User: What is the target, and where does the binder sit?

Target: MAEFTDSIDIAAPPEAVFAYLTTNEGMTAWMGEFADLDPRRGGRFAVDIAGHPVRGEFLDVDPHSRVVVSWGFAGSDDLPAGASTVEFRLTPTSAGTRVDLRHSDLPEVSVPGHAEGWSHFLSRLVIAGTGADAGPDTWVPLPDRPH

Starting binder: SVEIIRNQVDYLYRLFQKNPGNLEIQEKAFENAKELAEFYAPDIERDPELLKEVEEKLEEMKKALEAQQ

This is the structural model for those sequences.
Amino acid sequence: MAEFTDSIDIAAPPEAVFAYLTTNEGMTAWMGEFADLDPRRGGRFAVDIAGHPVRGEFLDVDPHSRVVVSWGFAGSDDLPAGASTVEFRLTPTSAGTRVDLRHSDLPEVSVPGHAEGWSHFLSRLVIAGTGADAGPDTWVPLPDRPH
Amino acid sequence: SVEIIRNQVDYLYRLFQKNPGNLEIQEKAFENAKELAEFYAPDIERDPELLKEVEEKLEEMKKALEAQQ
Repeated sequence: MAEFTDSIDIAAPPEAVFAYLTTNEGMTAWMGEFADLDPRRGGRFAVDIAGHPVRGEFLDVDPHSRVVVSWGFAGSDDLPAGASTVEFRLTPTSAGTRVDLRHSDLPEVSVPGHAEGWSHFLSRLVIAGTGADAGPDTWVPLPDRPH
Repeated sequence: SVEIIRNQVDYLYRLFQKNPGNLEIQEKAFENAKELAEFYAPDIERDPELLKEVEEKLEEMKKALEAQQ
């Protein structure tokens, strides 16, 4: 199993950024065309991202500072629903919020595709997290091939 | 699964249809749908209903782009 990490800075306070991780409208502003989120320990995490049905649950929700979800694809053998873990840590900074992303428990073959996807979506979160419009999203990653 | 493939093609097709007159978005949606269909060709070919759906959507997008030449 492998992991991906990245960090971004958003020109908005942590409480504003947190809403983009925990509300349906907030999530779809930067990642996915559909979200059904219940942001509490054990609550549903469901986001359709470019036709991929991401499914899991919230593992931890610390208001304005940390969100942990399980993550996988409904119907996938390679990365089943809930089979990996995504952590967002939010730290206040003088200019806004630093967001640290960690996606762990990934199969090795899934890392390159998720790394490219996260780079894309985090760049949209930098924009959307300030309340600005990130615009339409036409990106669709090619699935990694199993070996 | 074939359901995941269908959902991805449907996403790109809807994006194409919702952006008339935006050639950049329409070309990108069509090219990505073609690449997806090529990647999953064995799975699509084994499902006659999915094959028909994918081929019809690709042909429709192709004709729409050609009409804008």

Model: The target is an Activator of Hsp90 ATPase homologue 1/2-like C-terminal domain-containing protein from Actinomycetota. Its site combines strand residues E33, H52 and P53 with loop residues A50, G51, A74 and the proline-rich stretch P136 to P146. The 69-residue minibinder meets it with two helices. All structures and binding effects here are model predictions, and experiments might show otherwise.

User: What does the first step, binder swaps N32->A and E35->L, do?

Model: The design is predicted to bind more tightly and becomes the reference, the running best on which steps build. In helix 2, N32 grazes target T138 and V140, while A32 grazes V140, P141 and P143. Position 35 trades target L142 for P143.

The pose also shifts. Binder Y11 moves its backbone hydrogen bond from target D137 to W139, and binder L15 and K28 replace Y11 and L12 against target V140. Nonpolar side chains plausibly suit this proline-rich surface, but neither swap can be credited alone.

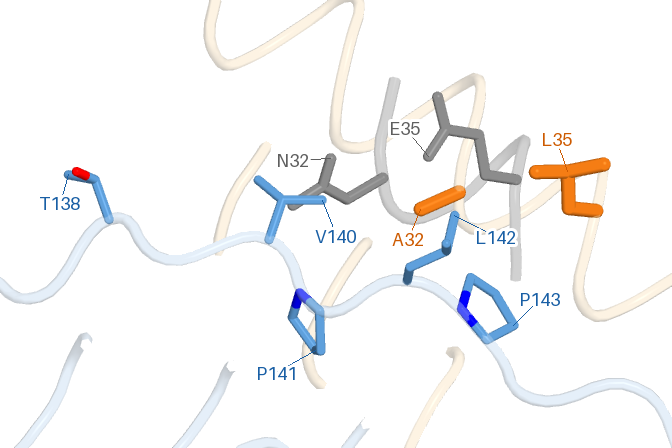
Binder N32->A and E35->L near target T138 and V140 to P143, with old side chains gray, new ones orange and target residues blue. Only one of the repeated predictions is pictured each time, with dashes for its possible hydrogen bonds; the description keeps to bonds found in a majority of the models.

User: What about Q8->L in helix 1?

Model: It is predicted to bind far more weakly, so Q8 stays. Glutamine rests against target G51 and H52, whereas the leucine variant cannot be placed reliably. This spot may need a polar, unbranched side chain.

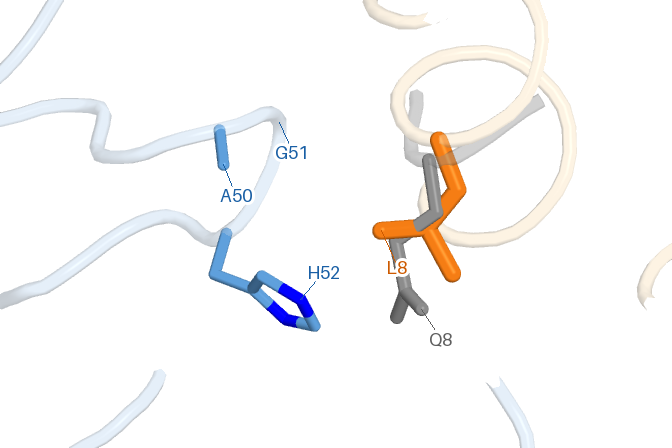
Binder Q8->L beside target A50, G51 and H52.

User: And L12->E, in the same helix?

Model: Predicted binding is much weaker, and the swap is dropped. L12 only brushes target V140, yet glutamate leaves no dependable pose. A charge beside that nonpolar side chain is probably costly.

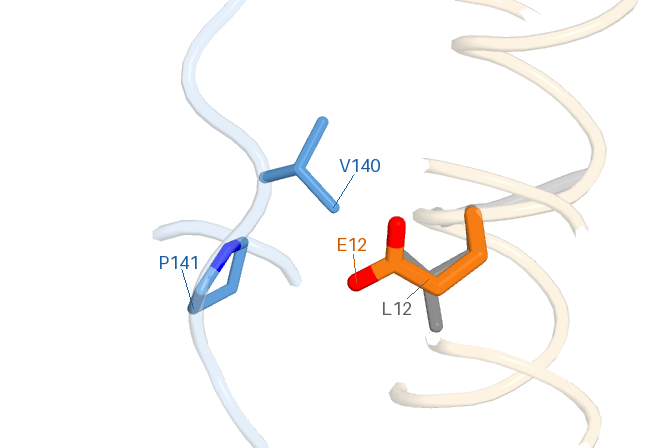
Binder L12->E, laid onto the earlier design's pose, near target V140 and P141.

User: How do I25->Y and F39->D fare together?

Model: This helix 2 variant is predicted to bind far more weakly, so the reference stands. I25 lies against target T138 and F39 along target P143 to P146, but the variant has no convincing placement. Losing the ring at 39 or crowding position 25 could be responsible.

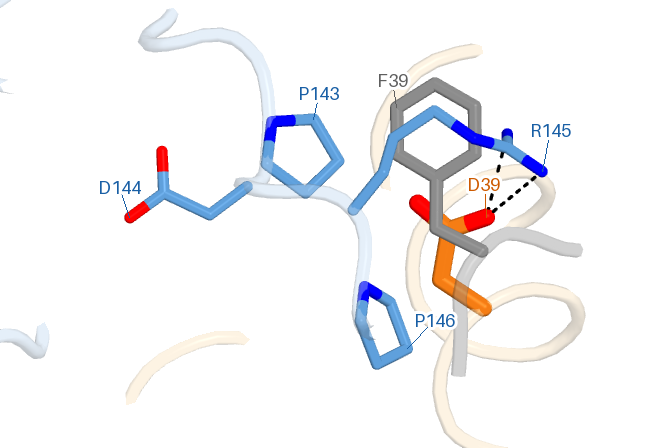
Binder F39->D beside target P143 to P146.

User: What happens with L12->Y and F39->Y?

Model: The pair is predicted to bind more tightly, and both swaps enter the reference. Where leucine skims target V140, Y12 packs against it and hydrogen-bonds to the backbone of target P141. Tyrosine offers both a broad ring and a hydroxyl at its tip. Y39 keeps phenylalanine's contacts with target P143 to P146.

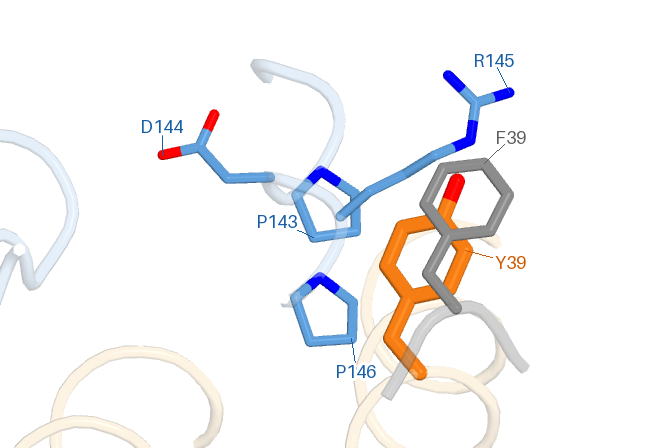
Binder F39->Y beside target P143 to P146.

User: What if Y39->F reverses just one of those?

Model: Predicted binding is about the same, and the reference keeps Y39. Either ring covers target P143 to P146, which points to L12->Y as the source of the previous gain.

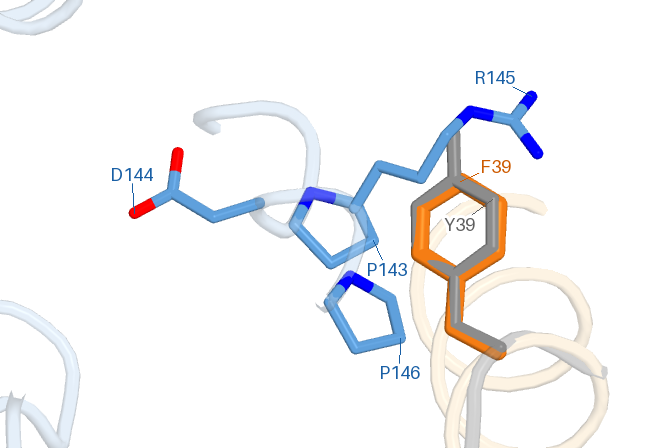
Binder Y39->F alongside target P143 to P146.

User: And Y40->F next door?

Model: Little changes in predicted binding, so Y40 remains. Phenylalanine loses the hydrogen bond to the backbone of target D144 but still meets P146. That bond appears dispensable.

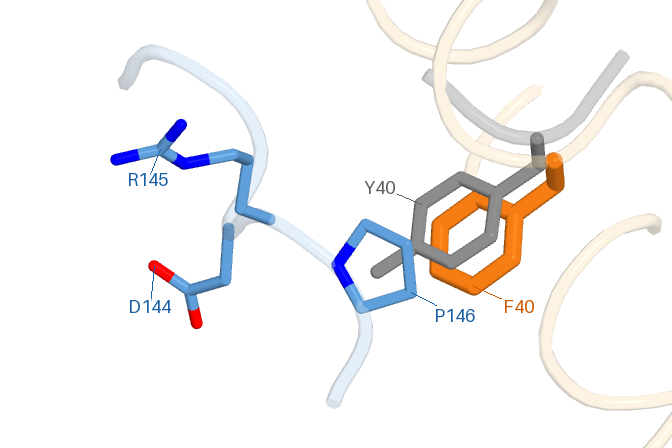
Binder Y40->F near target D144, R145 and P146.

User: What does L35->M do?

Model: The variant is predicted to bind about as tightly, and L35 stays. Methionine keeps leucine's contact with target P143 and also reaches L142, without evident benefit.

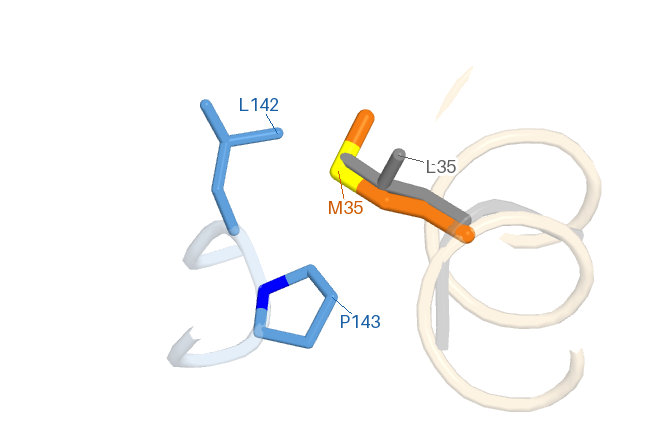
Binder L35->M beside target L142 and P143.

User: How about K28->E with L36->I, both in helix 2?

Model: This design is predicted to bind far more weakly, and neither swap is kept. Position 28 still meets target V140, and position 36 target P143. Binder Y12 and A32 gain packing against P143, while binder Y40 loses its bond to the target D144 backbone.

These contacts do not explain so large a drop. Charge reversal near an acidic loop, or isoleucine's poorer fit in a helix, might contribute, but the effects are not separated.

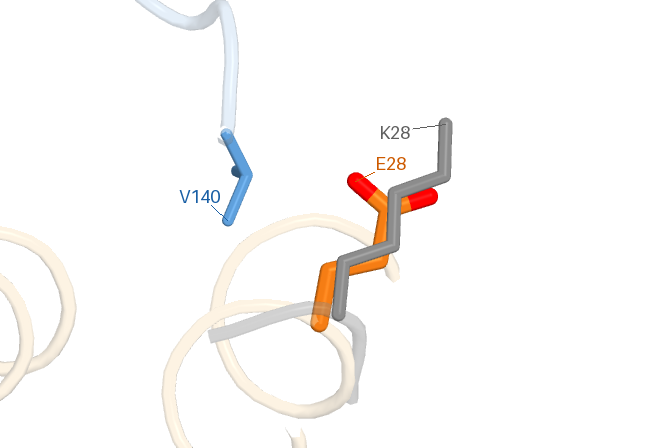
Binder K28->E beside target V140.

User: What comes of L15->K in helix 1?

Model: It is predicted to bind far more tightly and becomes the reference. Leucine rests on target T138 and V140. Lysine keeps the V140 contact, hydrogen-bonds to the backbones of target D137 and W139, and forms a salt bridge with D137. Its carbon chain likely preserves packing while its charged tip satisfies the loop's oxygen atoms.

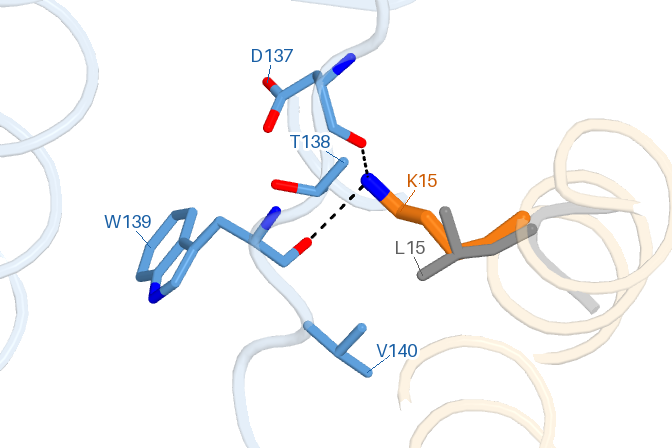
Binder L15->K beside target D137 to V140.

User: And I25->V?

Model: With valine, the design is predicted to bind more tightly, so the swap is carried forward. Both side chains sit against target T138. The smaller one may fit more comfortably, though the contacts reveal no cause.

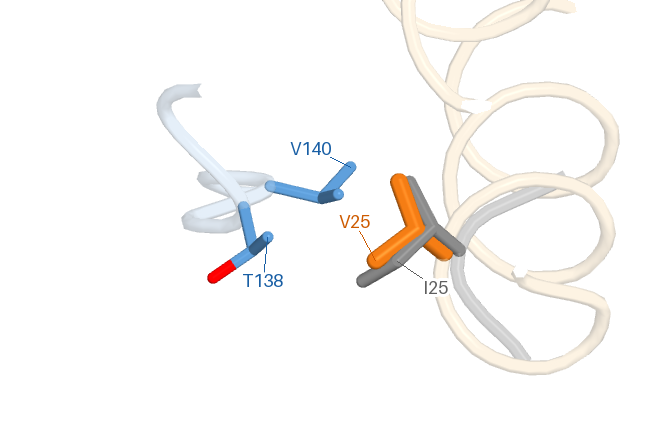
Binder I25->V near target T138 and V140.

User: How does K15->R compare?

Model: The arginine variant is predicted to bind more weakly, so K15 stays. It retains lysine's hydrogen bonds, salt bridge and packing, and adds packing on target D137 and T138. Binder N19 also gains a bond to the D137 backbone. These extra contacts leave the loss unexplained, though lysine's compact tip may suit the loop better.

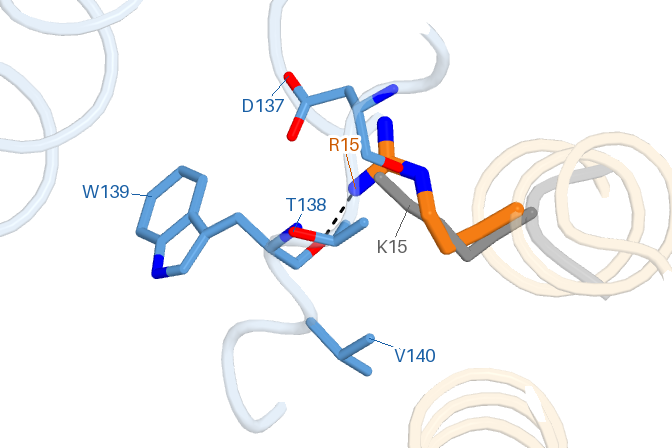
Binder K15->R beside target D137 to V140.

User: What about V25->N?

Model: Predicted binding weakens sharply, and V25 is retained. In place of valine's packing on target T138, asparagine hydrogen-bonds to that residue's backbone and touches V140. Binder N7 meanwhile loses contact with target G51. The new bond may not repay the cost of stripping water from the amide.

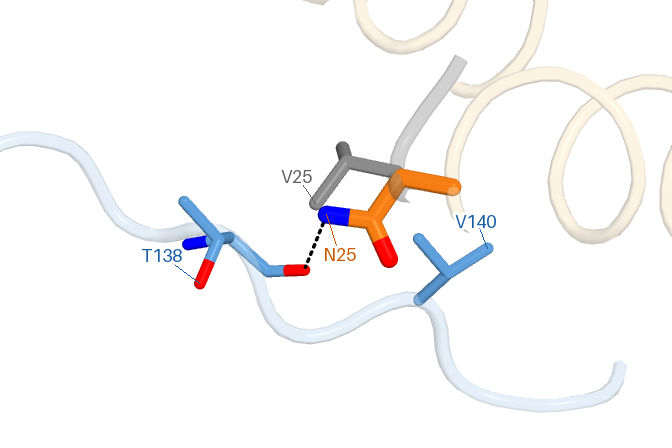
Binder V25->N near target T138 and V140.

User: What does N19->M do in the binder's loop?

Model: It leaves predicted binding essentially unchanged, so N19 stays. Asparagine lightly touches target P136, D137 and T138, while methionine settles against P136 and T138. Closer packing here seems to add little.

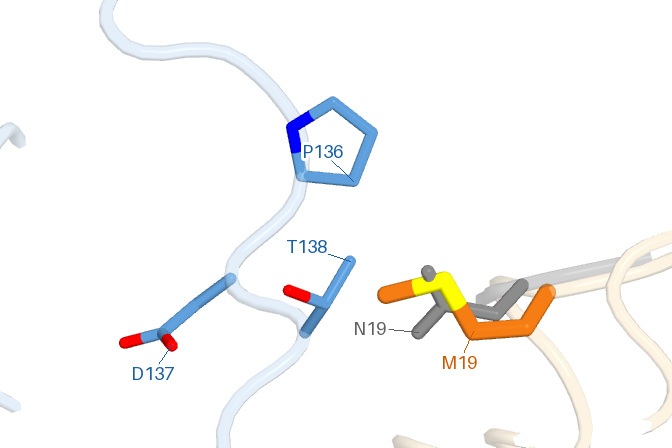
Binder N19->M near target P136, D137 and T138.

User: And Y12->P?

Model: The design is predicted to bind far more weakly and is set aside. Y12 packs against target V140 and P143 and bonds to the P141 backbone, whereas proline merely grazes V140. Binder I4 loses target P53, and binder N7 and Q8 lose target G51, although binder E31 gains target L142. Besides removing the ring, proline probably distorts helix 1, since it lacks a backbone hydrogen-bond donor.

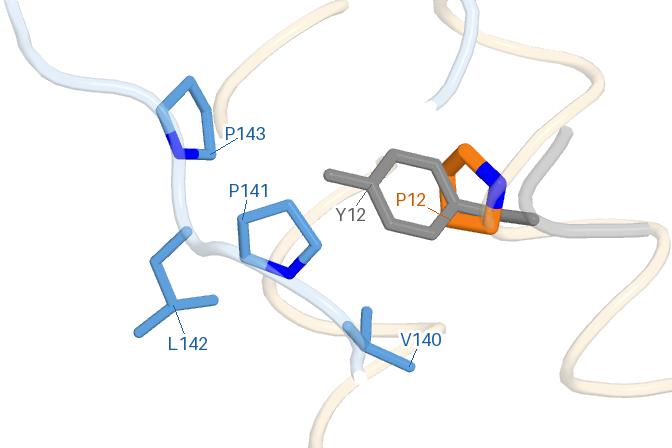
Binder Y12->P beside target V140 to P143.

User: What happens with K34->Q in helix 2?

Model: Predicted binding holds roughly level, and the reference keeps K34. Neither side chain makes lasting contact with the target.

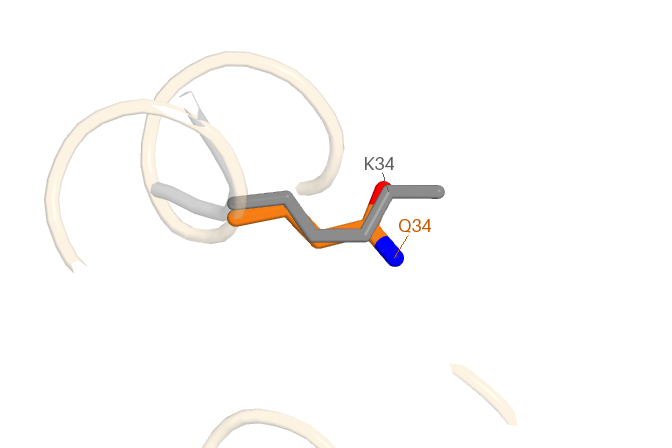
Binder K34->Q, with no target residue close enough to draw.

User: And Y39->F on the current reference?

Model: It is again predicted to bind about as tightly, and Y39 stays. Both rings lie along target P143 to P146, suggesting that the hydroxyl contributes little.

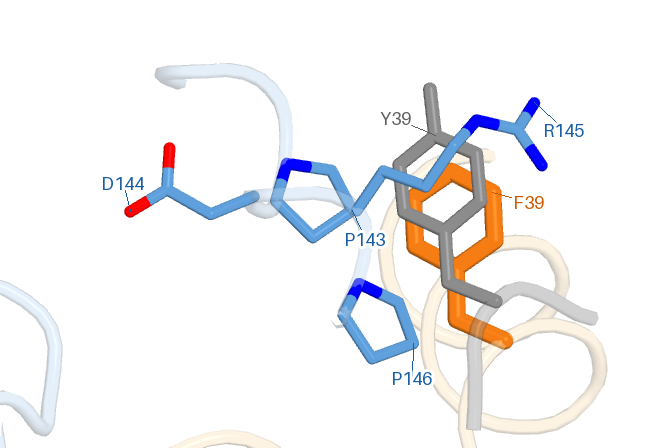
Binder Y39->F next to target P143 to P146.

User: Which design comes out best overall?

Model: The one carrying L12->Y, L15->K, I25->V, N32->A, E35->L and F39->Y. It is predicted to bind far more tightly than the start, with a confidently modelled interface.

Final binder: SVEIIRNQVDYYYRKFQKNPGNLEVQEKAFEAAKLLAEYYAPDIERDPELLKEVEEKLEEMKKALEAQQ

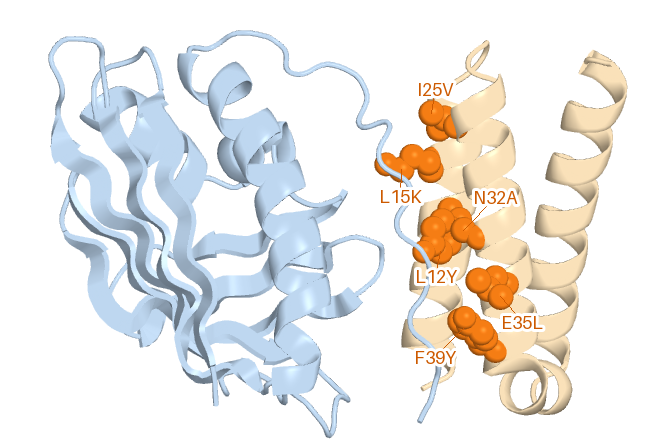
The final complex, with the target pale blue, the binder pale orange and side chains that differ from the start as orange spheres.

User: So what does this target want from a binder?

Model: The predictions favor packing along the target's proline-rich loop, with well-placed bonds to its backbone. On binder helix 1, that means lysine at 15 for target D137 and W139, and tyrosine at 12 for target V140, P141 and P143. Glutamine at 8 meets target G51 and H52, with binder I4, N7 and Y11 covering the surrounding patch.

On helix 2, they favor a small nonpolar valine at 25 against target T138. Leucine or methionine serves at 35, and either phenylalanine or tyrosine at 39 and 40, along target P143 to P146. Binder A32 is supported only as part of a pair.

The predictions disfavor leucine at 8, glutamate or proline at 12, arginine in place of lysine at 15, and asparagine at 25. They also disfavor I25->Y with F39->D, and K28->E with L36->I. Extra contacts alone do not ensure tighter predicted binding.